# Mutating a minibinder against ribosomal protein bS16

The binder covers a mixed surface on bS16, a protein of the bacterial small ribosomal subunit. A target helix and a neighboring loop offer a partly hydrophobic patch edged with charged residues, while nearby strands and loops present arginines and tyrosines. The structures and binding effects described here may be plausible, but all are computed and none is measured.

Target sequence: MIKLRLRRMGKKRQPHYRIVAAEARWPRDGRFIEVIGYYNPRTDPYTLEVNVERARWWLEHGAQPTDTVRALLVRAGVLPPRQQNEAKRETAETAQPEA

Starting binder: GEAEAAYLRSLAILEDEDASEDDFRAVMERIRRGADEGIDERLLGAFARRSARSPENIEEAESLLRRLMERYADRPRLRRFFAAAFRRLRRLLQ

This is the structural model for those sequences.
């Protein structure tokens, strides 16, 4: 089973990541098939770069994103928000005036 | 926005087995604040799984989820998220 998951960059315990396609059973820090993006939560604003065409290709071919990658792909516009989120978004919208 | 950025960062930390103890505890403190729009079932599920692998934090995480269930007893949607995470953590401790 192919996963879309975060892979730490470098050896330091720094929270920045490549988004990769890899076999689920492979070690997280080991082999991967393809880099499809980059996520750095430490920049302001955070850095999120996604190769949309490759991400969509993997999703269409059965790759399963981890929870974090799924959330990142929603933010990147590759995946739609869940429908249940429409009710929550609707509530937030009535409470959120424009700036 | 900033809430979304914090949500994404928290989720990444919870799924990163090599995340520092300081980072994990910062996520726990975010959850302790409660009714943040960035807290949903996905984040709390990740929190429960990560906490189950941390013997030093298991009791604190369980107590936190229980208190949040009680704190939001009159908010069924929020309570449901905390209750599901609480049950998951207890199951993993069995």
């Amino acid at each position: 089973m192919i996963k879309l998951r975060l892979r730490r960059m470098g050896k330091k315990r720094q929270p920045h990541y490549r988004i990769v396609a890899a076999e689920a059973r492979w070690p997280r820090d080991g082999r991967f098939i393809e880099v499809i993006g980059y996520y750095n939560p430490r920049t302001d604003p955070y850095t999120l770069e996604v190769n949309v065409e490759r991400a969509r290709w993997w999703l269409e071919h059965g790759a399963q994103p981890t929870d974090t990658v799924r959330a990142l792909l929603v933010r990147a516009g590759v995946l739609p928000p869940r429908q249940q989120n429409e009710a929550k978004r609707e509530t937030a919208e009535t409470a959120q005036p424009e700036a | 926005g900033e809430a979304e950025a914090a949500y994404l960062r928290s989720l990444a930390i919870l799924e990163d087995e090599d995340a520092s103890e300081d980072d994990f505890r910062a996520v726990m403190e975010r959850i302790r604040r409660g009714a943040d729009e960035g807290i949903d079932e996905r984040l709390l599920g990740a929190f429960a799984r990560r906490s189950a692998r941390s013997p030093e934090n298991i009791e604190e995480a369980e107590s936190l989820l229980r208190r949040l269930m009680e704190r939001y007893a009159d908010r069924p949607r929020l309570r449901r998220f905390f209750a599901a995470a609480f049950r998951r953590l207890r199951r993993l401790l069995q």

The binder's first helix supplies most of the interface, with L8 resting against target Y46, A71 and L72. The acidic loop that follows reaches target R8 and R28, and helix 3 brings R42 and R49 up to target D67. All mutations are in the binder. Each mutant is built on and compared with the reference, the best design so far, which is initially the starting binder.

## 1. D23R

In the modelled complex, D23R binds less favorably than the reference. Neither side chain at this helix 2 position keeps a contact with the target, yet the binder moves and its D18 no longer lies against target R8. The charge reversal may act indirectly, by disturbing the nearby acidic loop.

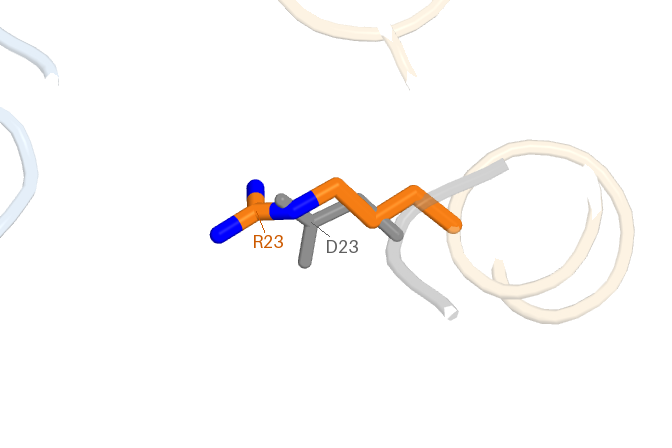
D23R, with the old side chain gray and the new one orange; target residues, blue in these close-ups, are here too distant to be drawn. Dashes in these pictures mark polar contacts in a single prediction; the discussion ignores those that don't recur across predictions.

## 2. Y7V+S20V

The predicted outcome of Y7V+S20V is a large loss of binding. Neither Y7 in helix 1 nor S20 in the following loop steadily touches the target, but the mutant cannot be placed reliably. The contacts do not explain this, and either mutation could be responsible.

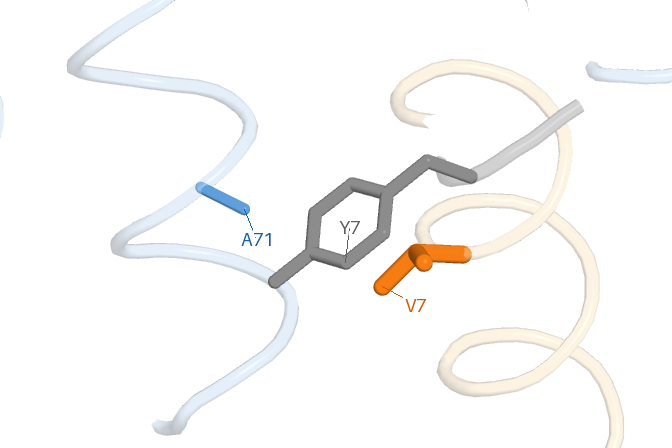
Y7V beside target A71.

## 3. D16W+R42K

Carrying D16W+R42K, the binder is expected to interact far more weakly than the reference. In the reference, loop residue D16 forms salt bridges with target R8 and R28 and a hydrogen bond with target Y17, while R42 lies against target D67. The mutant has no well-defined binding position. Burdening a basic site with a bulky, neutral indole is a plausible cause, although the lysine's share cannot be separated.

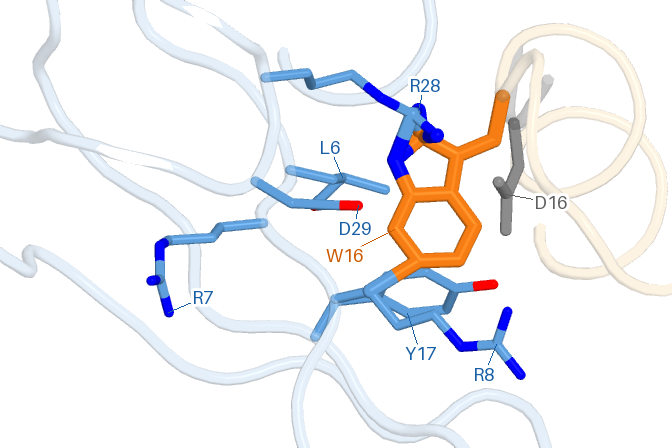
D16W among target residues including R8, Y17 and R28.

## 4. F81L

With F81L, predicted affinity is essentially preserved. The binder settles differently, but neither phenylalanine nor leucine holds a target contact from this site in helix 5. One hydrophobic side chain apparently substitutes for the other, and the reference stays as it is.

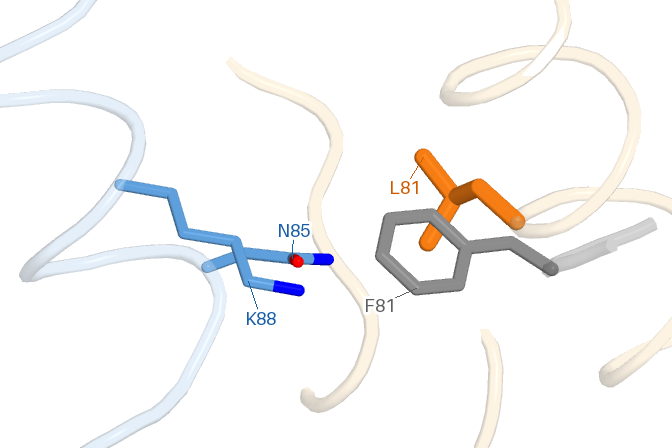
F81L with target N85 and K88.

## 5. D16K+D40N

In the calculations, D16K+D40N binds far less favorably than the reference. No convincing complex emerges. Lysine puts a positive charge where D16 pairs with target R8 and R28, so repulsion is a reasonable suspect. Binder D40 sits in a loop without lasting target contacts, but its mutation may also contribute.

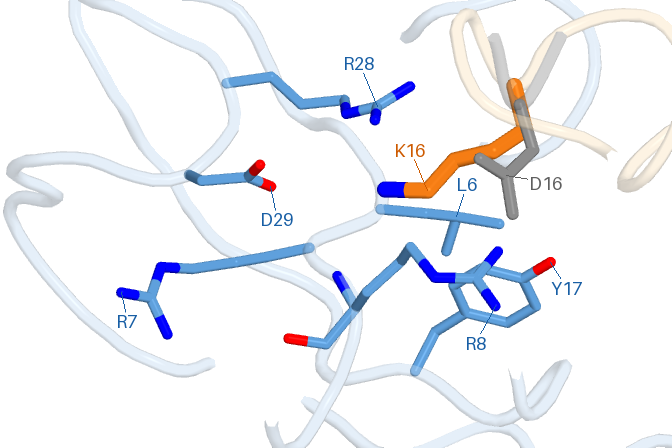
D16K overlaid on the reference pose, near target R8, Y17 and R28.

## 6. E15N

The computed result of E15N is a large loss of binding. From helix 1, E15 lies against target D67 and T68 and hydrogen-bonds to their backbone and to the threonine side chain, despite the aspartate's like charge. Asparagine is one carbon shorter and probably cannot reach the same partners, which would explain why the mutant finds no dependable position.

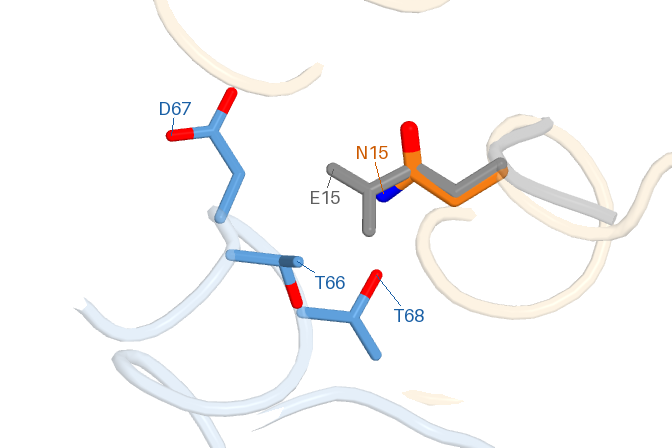
E15N laid onto the reference pose, with target T66, D67 and T68.

## 7. D18N+A19T

With D18N+A19T, the modelled interaction is weaker than that of the reference. Loop residue D18 leans on target R8 and forms a salt bridge with target R28, close to target D29. In the shifted complex, N18 hydrogen-bonds to D29 and makes a backbone hydrogen bond with R8, while binder T19, unlike the alanine, grazes target R8 and Y17. These contacts may not repay the lost ion pair, though the two mutations are not separated.

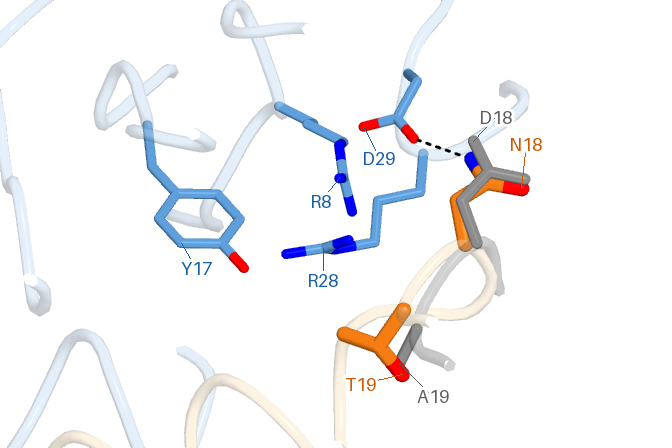
D18N+A19T with target R8, Y17, R28 and D29.

## 8. R42A

Where R42A is made, predicted affinity climbs sharply. The arginine in helix 3 rests on target D67 but brings its charge close to target R70. Alanine keeps the D67 contact as the binder adjusts its position, so the gain likely comes from relieving repulsion. This mutant becomes the reference.

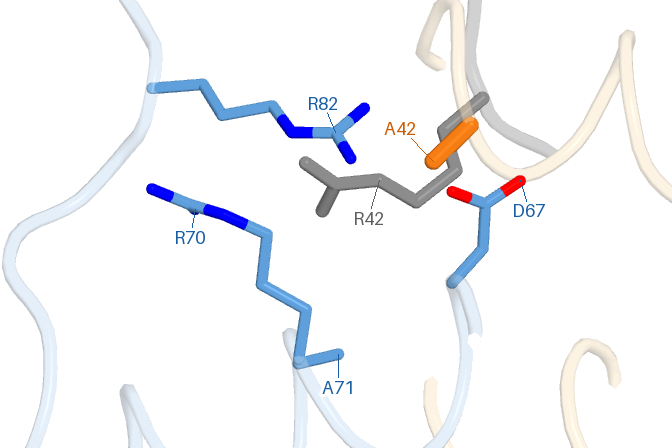
R42A with target D67, R70, A71 and R82.

## 9. Y7G

In the simulated complex, Y7G binds far less favorably than the reference. Y7 only brushes target A71, and glycine makes no lasting contact. Farther along the binder, D16 loses its packing against target Y17, and D18 against target R8. Glycine may loosen helix 1 and the loop beyond it, or the aromatic ring may support the binder's own fold.

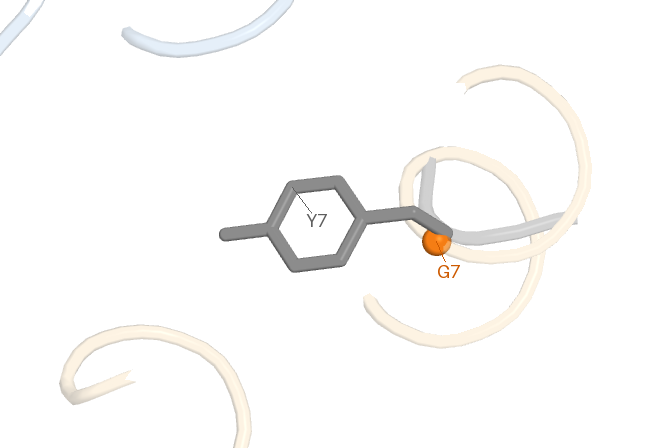
Y7G, with the reference binder laid onto the new pose and no target residue near enough to draw.

## 10. R9I+L11I

R9I+L11I brings a large predicted loss of binding. In helix 1 of the reference, R9 lies against target P41 and makes a backbone hydrogen bond with target Y39. L11 fits against target D67 and T68, with a backbone hydrogen bond to the latter. The mutant cannot be docked with confidence. Beta-branched isoleucines may fit this helical face poorly, but neither mutation can be singled out.

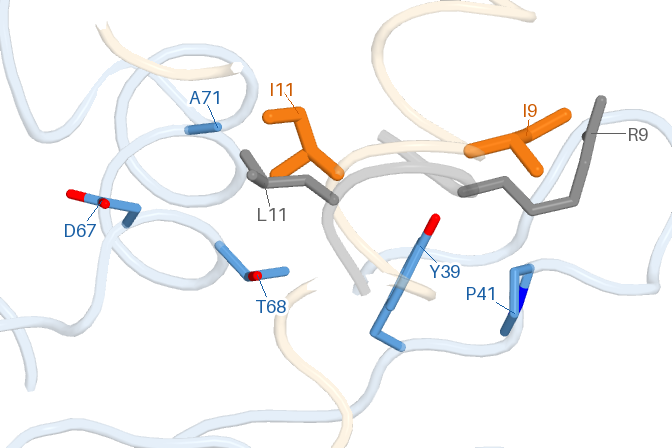
R9I+L11I superposed on the reference pose, with target Y39, P41, D67, T68 and A71.

## 11. A42K

Carrying A42K, the binder forms a weaker computed interaction than the reference does. Alanine's contact with target D67 disappears, and the lysine ends up near target R82. Both lysine and arginine thus meet a target arginine from this position, which suggests that a long cation is unwelcome despite the neighboring aspartate.

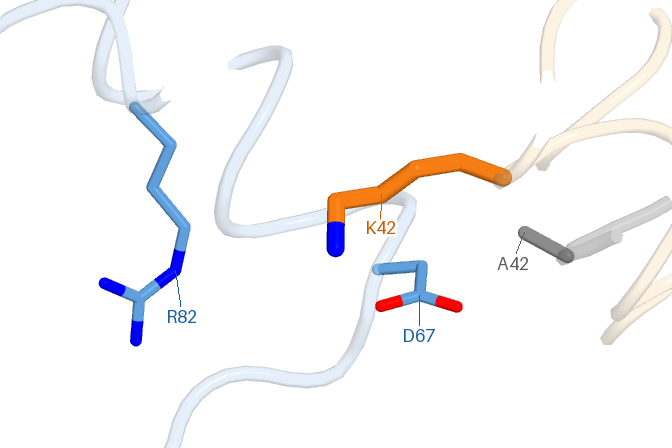
A42K with target D67 and R82.

## 12. L11R

With L11R, predicted affinity falls steeply. Leucine sits snugly against target D67 and T68, whereas the arginine mutant has no reliable bound arrangement. One might expect arginine to pair with that aspartate, but the site seems to need a compact nonpolar side chain.

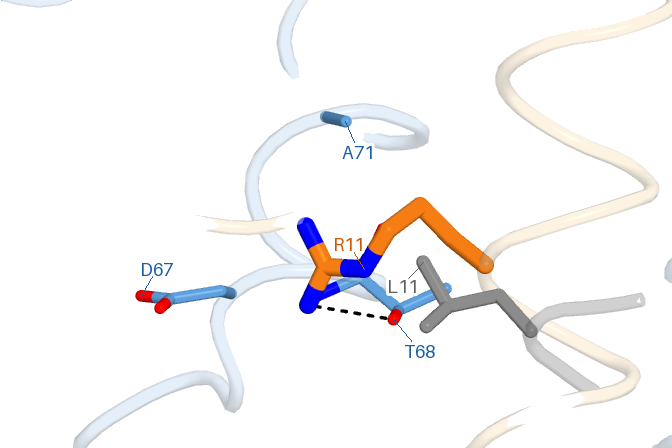
L11R with target D67, T68 and A71.

## 13. A5V

In the model, A5V binds far less favorably than the reference. Both side chains contact target Y46 from helix 1, and binder R9 even gains a hydrogen bond to the backbone of target P41. The contacts therefore do not account for the loss; valine's extra bulk or lower helix propensity might.

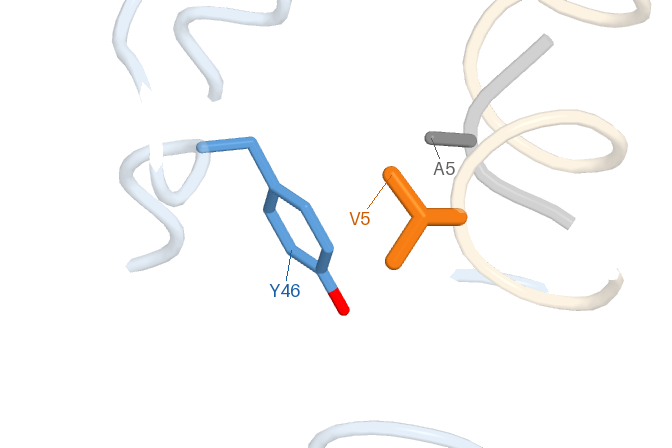
A5V beside target Y46.

## 14. D36L+F81L

The predicted outcome of D36L+F81L is a gain in binding. Loop position 36 has no steady target partner before or after, and L81 gains only a glancing contact with target N85. F81L alone is neutral in the starting binder, which hints at D36L or the combination, but the contacts offer little explanation. Both mutations pass into the new reference.

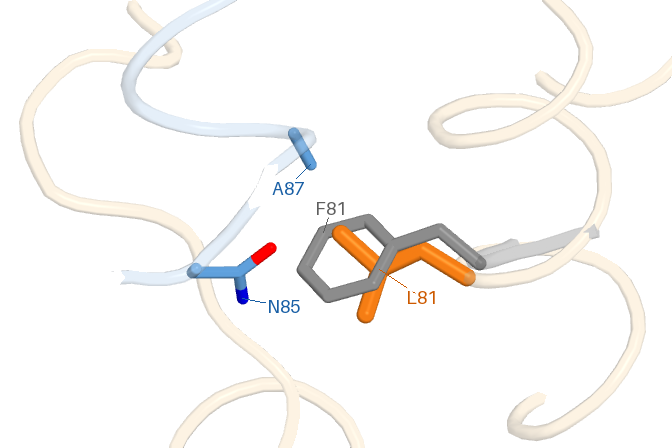
F81L with target N85 and A87, the previous binder laid onto the new pose.

## 15. L78F

Carrying L78F, the binder is expected to interact about as strongly as the reference. Phenylalanine reaches from helix 5 to target A87, where leucine has no persistent contact. This peripheral packing seems to add little, and the mutation is not kept.

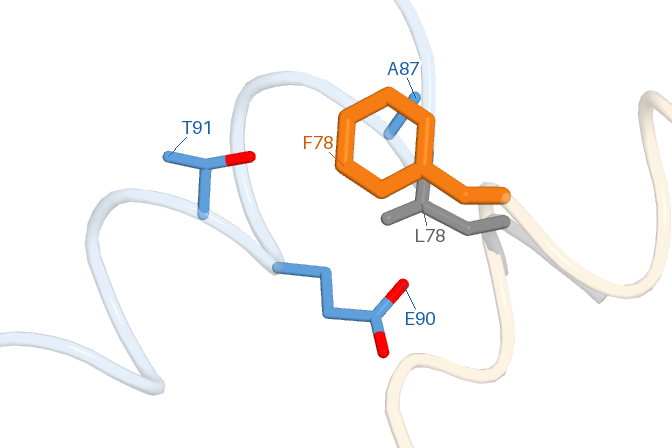
L78F with target A87, E90 and T91.

## 16. E4R

Where E4R is made, computed affinity drops sharply. E4, early in helix 1, hydrogen-bonds to target Y46 and lies along target R75 in a salt bridge. Arginine presumably turns that attraction into repulsion, and the mutant's placement becomes uncertain.

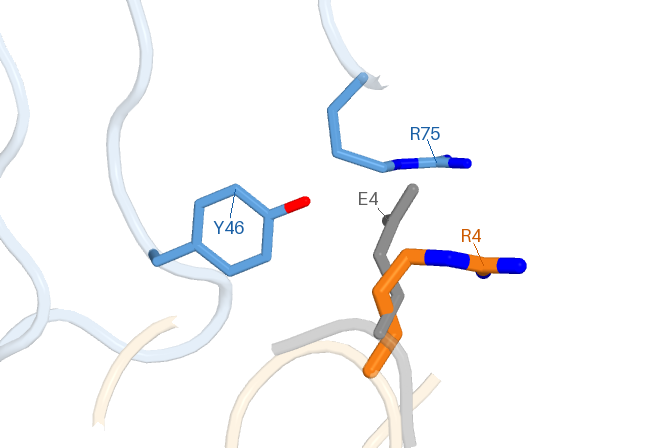
E4R with target Y46 and R75.

## What bS16 wants from a binder

The best design overall is R42A+D36L+F81L, predicted to bind far better than the start, with a confidently modelled interface.

Final binder: GEAEAAYLRSLAILEDEDASEDDFRAVMERIRRGALEGIDEALLGAFARRSARSPENIEEAESLLRRLMERYADRPRLRRLFAAAFRRLRRLLQ

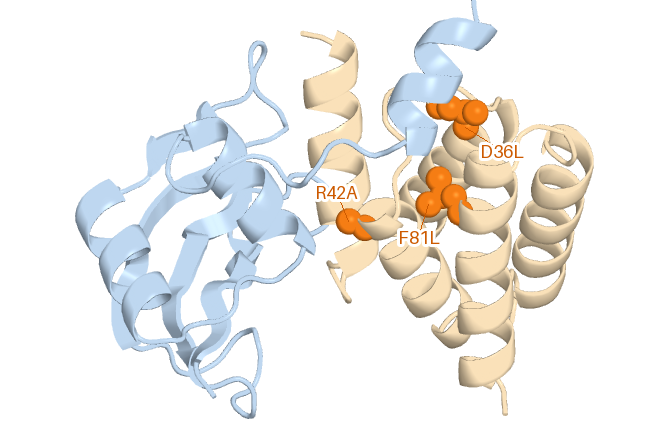
The final complex, with the target pale blue, the binder pale orange and side chains that differ from the start as orange spheres.

The predictions favor an interface carried by helix 1: an acid at position 4 for target R75, a small alanine at 5 against target Y46, and leucine at 11 and glutamate at 15 beside target D67 and T68. Y7 is worth keeping despite its slight contact. Binder L8 covers the hydrophobic patch, R9 meets target Y39 and P41, and R49 pairs with target D67, though none of these is tested alone.

The favored designs also keep the following loop acidic. In the final model, binder D16 pairs with target R8, E17 pairs with target R28, and D18 rests on target R8, although the evidence for D16 and D18 comes from double mutants. At position 42, small, neutral alanine does best of the residues tried. The predictions argue against positive charge facing the target's arginines, against a shorter side chain at 15, and against introducing glycine or beta-branched residues at the tested sites in helix 1.